# Mutating an antibody against acyl carrier protein

The target is a bacterial acyl carrier protein: MDNIREEIRQYILSQFLPGERSANLQDDTPLLTSGIVDSLGMLRMIGFIEQRFVIEVDAHDATVDNFERIQDIAVFIESKRATRK

The starting binder is an antibody Fv: VH: DVQLQESGPSLVKPSQTLSLTCSVTGDSIGNFLWSWIRKFPGNRLEYMGFVDFDGKTEYNPSLKSRISITRDTSKNQYYLDLNSVTTEDTATYYCANVGGRYWGQGTLVTVSA VL: DIVLTQSPATLSVTPGNSVSLSCRASQSVGPYLHWYQQKSHESPRLLIKYASRRVSGIPSRFSGSGSGTDFTLSINSVETEDFGMYFCQQSDDFPFTFGGGTKLEIK

In silico complex, binder last:
């Protein structure tokens, strides 16, 4: 697992928080419930994640529990990679 | 496995409200995003709108004054209401997840006097 | 709205031959272009997402290419179960839109 959290952080900063300092986006910052990432933004982020990390996000995977924070997204990506034998 | 099934009337009169139900099994509709899509005679597909995990909606602007998508997470169902229908709303209506992996079988709704 | 123009409208092919279907977007949609198959009396079936990523369970004879405005779905060695309608769909900007379709039929 190399740089998953950092890749997600940079994606969020560039797409949803232009001009925001990297230090102000923590791994535990709420993304969905805070409104930083809205539903259309979540769809774009899922597309990025699926392409970049070569995983499939099923309908039941796209939950607040899995996508609320950078740390949650990283754990989710690791989990999907572990089941892709 | 996720399964979707549309239900509702097959015939609606002009000026009435078209109301459809999508029943979802194998996943909670409180997760992910769920949509309505319709296919007109002549094979033209139109993305009508969707409801997200917070219950917020996005509607096709061509339908914005007439469309409502709602959900009931306790029944694991989401709904389409299309007001003031005309014969031009005759189509096969599909429920689907936004990613397009899972679709209902589709239900033909005819709008006729 | 982003307009997707599919060509040809109808494509006649002998099983065993290969075909390519075109989808052109009115503005760049990046990689956010998807391909569906729909046979008579069936629901649409997602084949390819993000221009080139084949969905799990889709035969390897289906492939997609392109980015931006010009996209292609290729079917190598068409089989009899492949005949039907094919639609492209963009998810770059809402409302999401579909192409007008290409009918693949037996020659």
């Amino acid at each position: 697992m190399d740089n998953i959290r950092e890749e997600i952080r940079q994606y969020i900063l560039s797409q949803f928080l232009p001009g925001e300092r990297s230090a102000n986006l923590q791994d535990d910052t709420p993304l969905l419930t805070s409104g930083i990432v809205d539903s259309l933004g979540m769809l774009r982020m899922i597309g990025f994640i699926e392409q970049r990390f070569v995983i499939e996000v099923d309908a039941h995977d796209a939950t607040v529990d899995n996508f609320e924070r950078i740390q949650d997204i990283a754990v989710f990506i690791e989990s999907k990679r572990a089941t892709r034998k | 496995d996720v399964q979707l099934q549309e239900s509702g009337p097959s015939l609606v009169k002009p000026s009435q409200t078209l109301s459809l139900t999508c029943s979802v099994t194998g996943d909670s509709i409180g997760n992910f995003l769920w949509s309505w899509i319709r296919k007109f005679p002549g094979n033209r597909l139109e993305y009508m709108g969707f409801v997200d995990f917070d219950g917020k909606t996005e509607y096709n602007p061509s339908l914005k004054s007439r469309i409502s998508i709602t959900r009931d997470t306790s029944k694991n169902q989401y709904y389409l209401d299309l007001n003031s229908v005309t014969t031009e709303d005759t189509a096969t209506y599909y429920c689907a997840n936004v990613g397009g992996r899972y679709w209902g079988q589709g239900t033909l709704v005819t709008v006729s006097a | 709205d982003i307009v997707l123009t599919q060509s040809p409208a109808t494509l006649s092919v002998t099983p065993g031959n290969s075909v390519s279907l075109s989808c052109r977007a009115s503005q760049s949609v990046g990689p956010y272009l998807h391909w569906y198959q729909q046979k008579s009396h069936e629901s649409p079936r997602l084949l390819i997402k993000y221009a080139s990523r084949r969905v799990s369970g889709i035969p390897s004879r289906f492939s997609g290419s392109g980015s931006g405005t010009d996209f292609t779905l290729s079917i190598n060695s068409v089989e009899t179960e492949d005949f039907g309608m094919y639609f492209c769909q963009q998810s770059d900007d809402f409302p999401f839109t579909f192409g007008g379709g290409t009918k693949l039929e037996i020659k």

Antibody residues carry H: (heavy) or L: (light), target residues have no prefix, and numbering is sequential along each chain.

The site is mostly helical. The heavy chain covers a hydrophobic patch around L32, M42 and L43, while the light chain meets polar R44, E50 and Q51.

Every structure and binding effect here comes from computation, not experiment. Each step builds on the reference, the best design so far, which changes only when beaten.

## Step 1: H:F53L

Q: After H:F53L, how well does the antibody bind?

A: Probably far less well. The original ring rests against L32, M42 and V64. The leucine variant cannot be placed reliably, so its contacts offer no explanation.

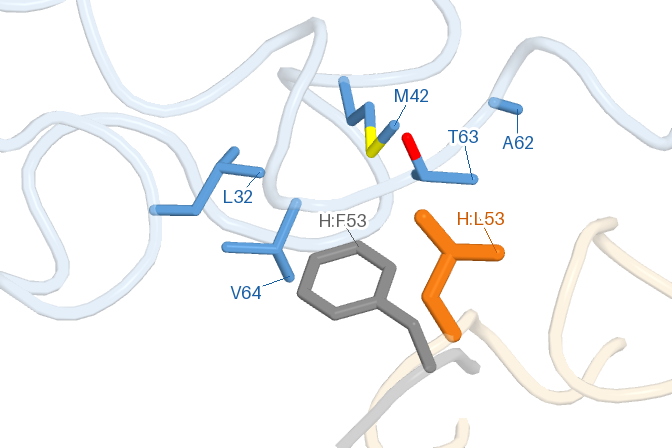
H:F53L near L32, M42 and V64, with the old side chain gray, the new orange and target residues blue. Here and below, any dashes link polar atoms that lie close in one sampled model; a bond that most other predictions lack is treated as absent in the text.

## Step 2: H:F53K

Q: Does binding go down with H:F53K?

A: Yes, predicted binding drops. Lysine keeps V64 but loses L32 and M42, suggesting that a charged side chain suits this greasy patch poorly.

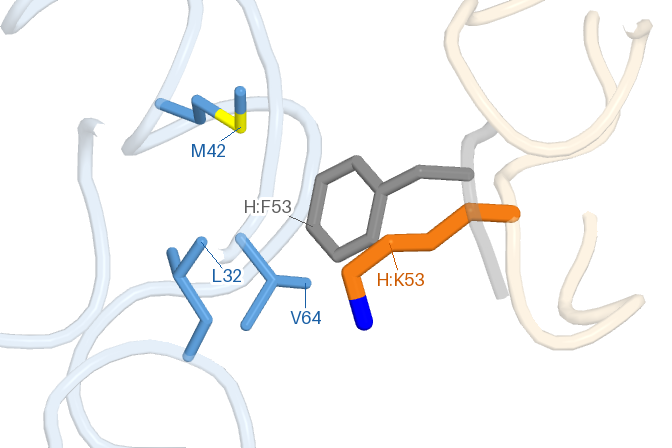
H:F53K beside L32, M42 and V64.

## Step 3: L:R53M/D92Y

Q: How does L:R53M/D92Y compare with the reference?

A: It is predicted to bind better, and becomes the reference. Methionine stays against E50 but gives up arginine's V54 contact and hydrogen bonds to the E50 and I55 backbones. Tyrosine trades a salt bridge with R44 for packing, keeping the backbone hydrogen bond. Burying fewer charges may help, though neither mutation is tested alone.

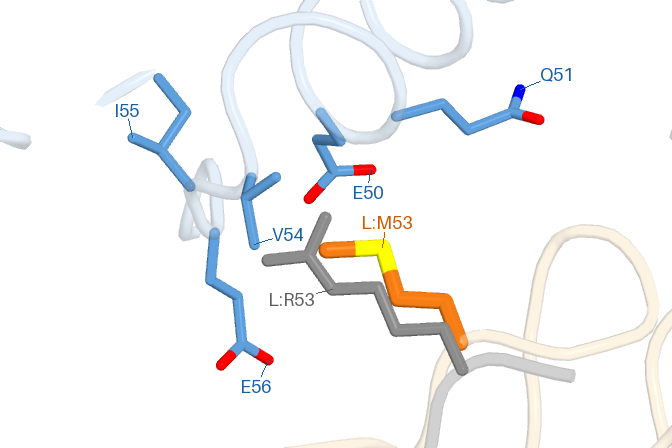
L:R53M near E50, V54 and I55.

## Step 4: H:D52N and L:S56T/Y92K/F96Y

Q: Do these four mutations loosen the hold?

A: Yes, the modelled hold is much weaker. H:N52 and L:T56 gain hydrogen bonds to S39 and E56, respectively, but L:K92 loses R44 and L:Y96 only grazes L40 and L43. Charge repulsion from R44 and a hydroxyl beside the leucines are plausible costs.

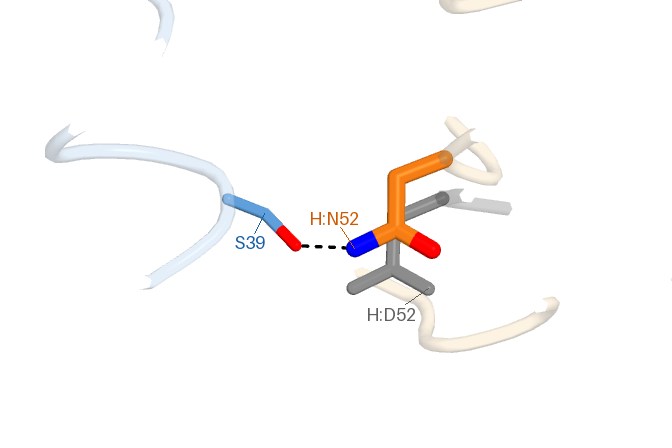
H:D52N beside S39.

## Step 5: L:M53V

Q: How well does the antibody bind after L:M53V?

A: Probably less well. Valine loses methionine's packing against E50 and merely brushes Q51, while L:Y50 loses its hydrogen bond to E50. The shorter, branched side chain seems to lack the reach.

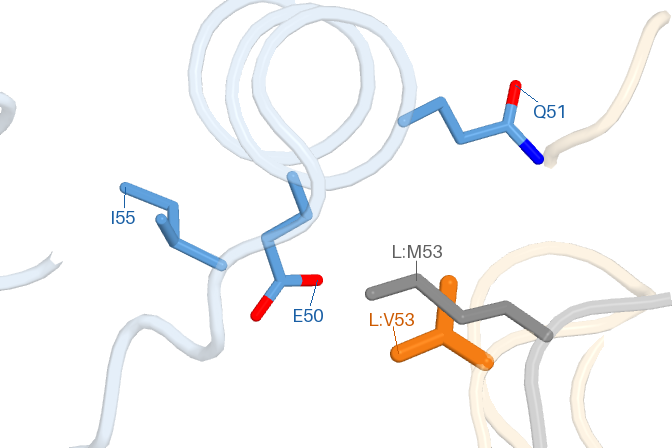
L:M53V near E50, Q51 and I55.

## Step 6: H:F53L

Q: Does H:F53L lower binding in the current reference?

A: Yes, computed binding falls. Leucine touches M42 and T63 but lets go of L32 and V64, perhaps leaving too much of the patch uncovered.

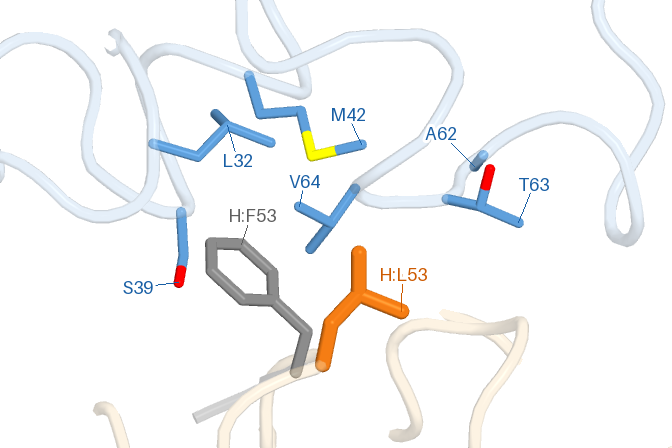
H:F53L among L32, M42, T63 and V64.

## Step 7: L:F96L

Q: How does L:F96L measure up to the reference?

A: Its predicted affinity is a close match. Packing against L40 and L43 disappears, as does the contact between H:D52 and S39. The contacts do not explain this tolerance.

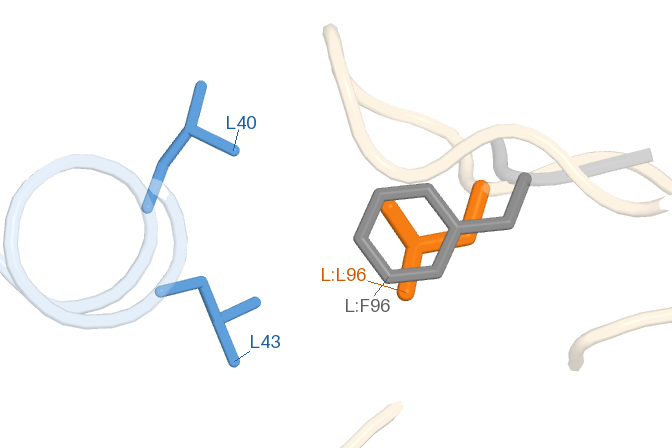
L:F96L near L40 and L43.

## Step 8: H:F53L and L:Y32L

Q: Does this pair weaken the grip?

A: Yes, the predicted grip is far weaker. The pair removes one ring from the hydrophobic patch and another from beside R44. Without a dependable model of the complex, the cause stays uncertain.

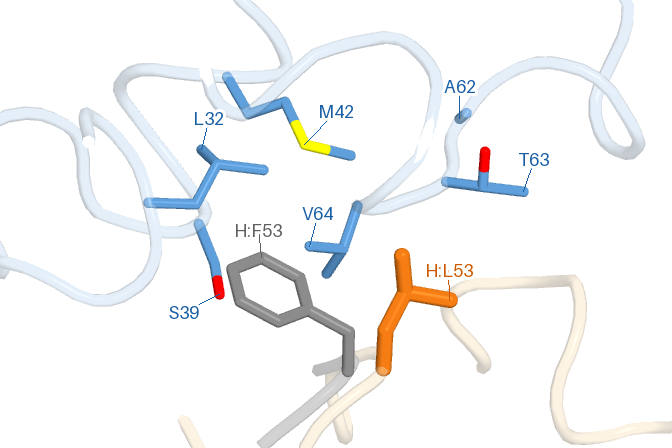
H:F53L near L32, M42 and V64.

## Step 9: H:R101K and L:P31N

Q: With these mutations, how well does the antibody bind?

A: Probably about as well as before. Lysine forms salt bridges with E56 and D58, where arginine only skimmed E56. Asparagine replaces proline's packing on Q51 with a hydrogen bond. The cost of shedding water may cancel these gains.

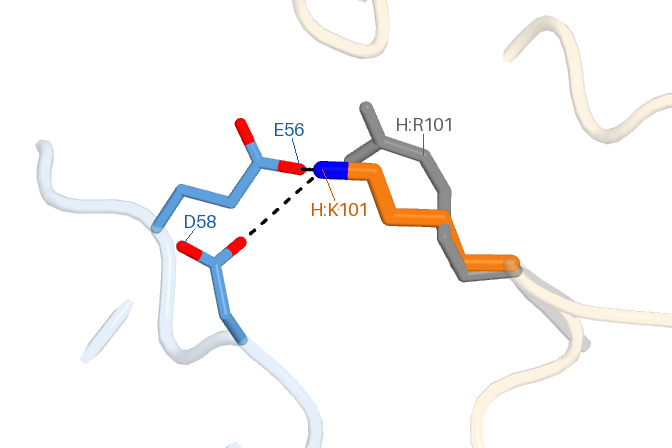
H:R101K beside E56 and D58.

## Step 10: H:F32M/D52Y

Q: Does binding drop after H:F32M/D52Y?

A: No, it is predicted to stay level. Methionine keeps A59 but loses I46 and A62. Tyrosine reaches beyond S39 to D38 and M42, while H:F53 loses M42. Gains and losses appear to balance.

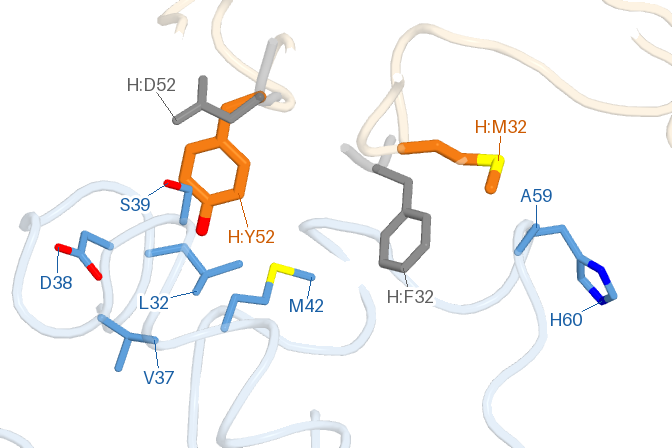
H:F32M/D52Y near D38, S39, M42 and A59.

## Step 11: H:N31D and L:P31T/Y32H/F96Y

Q: How does this variant compare with the reference?

A: Its computed affinity falls short. H:D31 keeps T63 and L:T31 hydrogen-bonds to Q51, but L:H32 scarcely reaches R44 and L:Y96 again withdraws from L40 and L43. Hydrogen bonds from L:Y50 to E50 and L:Y92 to R44 also vanish. These losses probably act together.

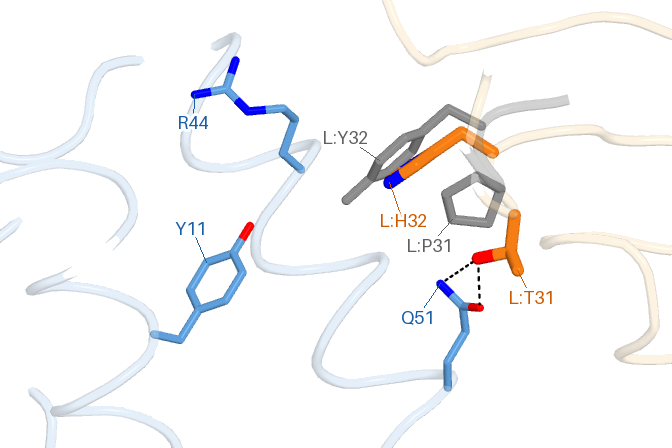
L:P31T/Y32H near Y11, R44 and Q51.

## Step 12: H:L33F

Q: Does H:L33F reduce the hold?

A: No, the modelled hold becomes firmer, making this the new reference. Phenylalanine retains S39 and L43 and adds M42, so the larger ring likely fills the hydrophobic surface better. Elsewhere, H:D27 and H:W34 meet A59 as H:Y102 leaves it.

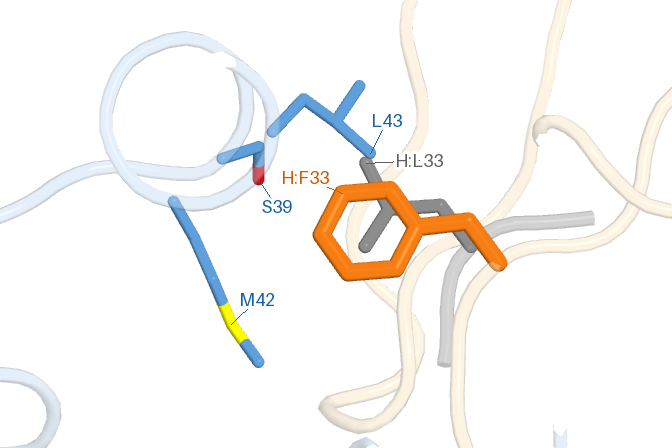
H:L33F beside S39, M42 and L43.

## Step 13: H:D54L and L:Y32L

Q: How well does the antibody bind with this pair?

A: Probably about the same. H:L54 reaches L32, where aspartate had no lasting contact. L:L32, however, loses tyrosine's hydrogen bond to the R44 backbone and most of its packing. One change may offset the other.

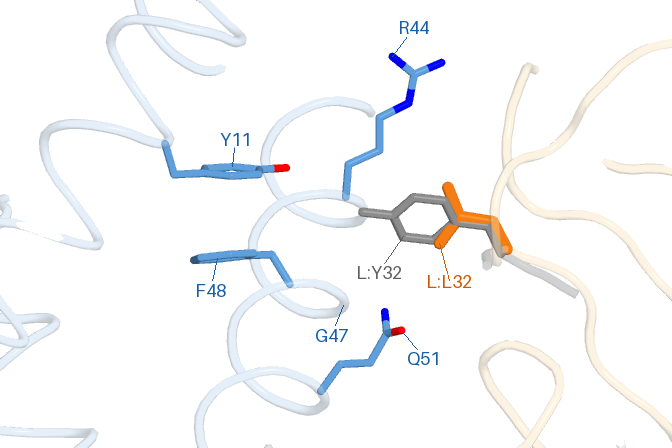
L:Y32L near R44, G47 and Q51.

## Step 14: L:Y50D/Y92S

Q: Does binding decline with L:Y50D/Y92S?

A: Yes, predicted binding falls sharply. Aspartate stays on Q51 but loses tyrosine's packing against G47 and E50, and sets a like charge beside E50. Serine keeps only the backbone hydrogen bond to R44. Repulsion and lost packing probably both contribute.

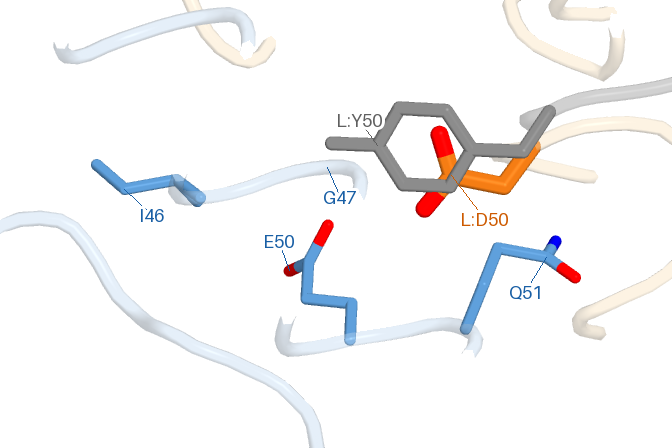
L:Y50D beside G47, E50 and Q51.

## Step 15: H:F53L/D54L and L:P31N/D93N

Q: How does this combination fare against the reference?

A: It comes out ahead in predicted affinity and is carried forward. H:L53 covers M42, T63 and V64, while H:L54 takes over L32 and adds T33. That shared coverage may be why the ring can now go. L:N31 hydrogen-bonds to Q51, and L:N93 swaps a salt bridge with R44 for a hydrogen bond. No single mutation can claim the gain.

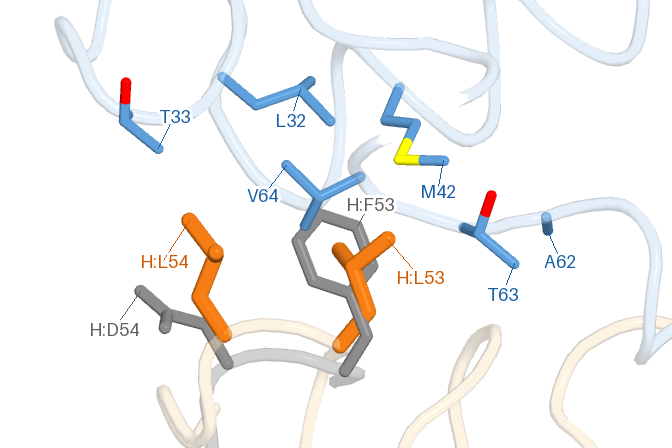
H:F53L/D54L near L32, T33, M42 and V64.

## Step 16: H:F33L/L53F and L:M53R/Y92D

Q: Does restoring these starting residues loosen the hold?

A: Yes, the computed hold is greatly reduced. H:F53 packs broadly, L:R53 regains its hydrogen bonds and L:D92 its salt bridge. But H:L33 loses S39 and M42, and packing at L:53 and L:92 disappears, consistent with steps 3 and 12.

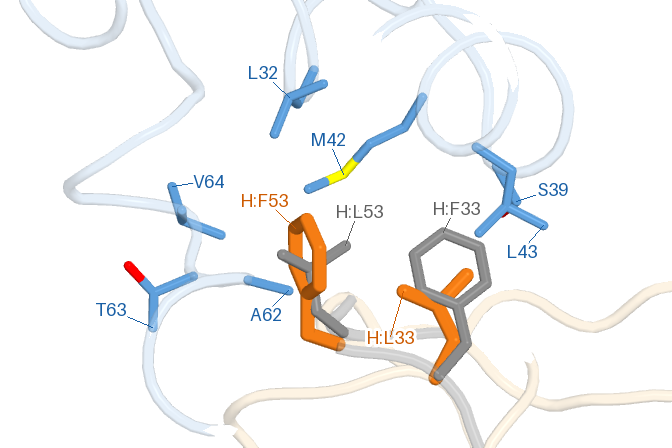
H:F33L/L53F near L32, S39, M42 and L43.

## The resulting design

The best design comes from step 15 and is predicted to bind far better than the start, with a confidently modelled interface. It carries H:L33F/F53L/D54L and L:P31N/R53M/D92Y/D93N.

Its sequence is: VH: DVQLQESGPSLVKPSQTLSLTCSVTGDSIGNFFWSWIRKFPGNRLEYMGFVDLLGKTEYNPSLKSRISITRDTSKNQYYLDLNSVTTEDTATYYCANVGGRYWGQGTLVTVSA VL: DIVLTQSPATLSVTPGNSVSLSCRASQSVGNYLHWYQQKSHESPRLLIKYASMRVSGIPSRFSGSGSGTDFTLSINSVETEDFGMYFCQQSYNFPFTFGGGTKLEIK

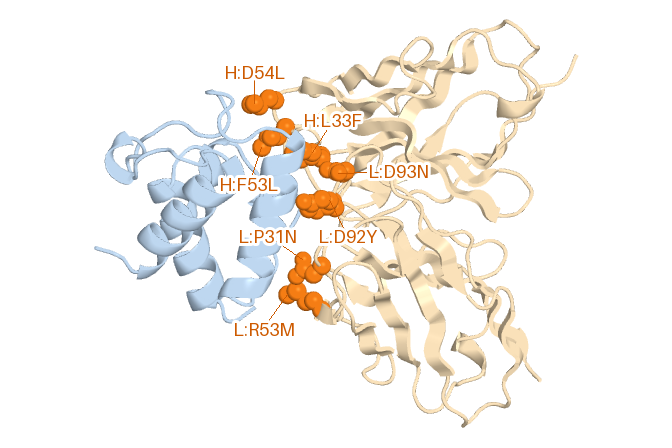
The final complex, with the target pale blue, the binder pale orange and mutated side chains as orange spheres.

## What this target wants

The predictions favor broad nonpolar coverage of L32, M42, L43 and V64. That means phenylalanine at H:33, with either phenylalanine at H:53 or, as in the best design, leucines at both H:53 and H:54.

Around R44, E50 and Q51, they favor uncharged side chains with enough reach to pack: tyrosines at L:32, L:50 and L:92, and methionine at L:53. The evidence for the tyrosines comes only from combined mutations.

The models argue against lysine or an unaccompanied leucine at H:53, and against valine at L:53. Like charges beside E50 or R44 and tyrosine at L:96 are also suspect, appearing only in losing combinations. Extra salt bridges and hydrogen bonds do not reliably improve predicted binding.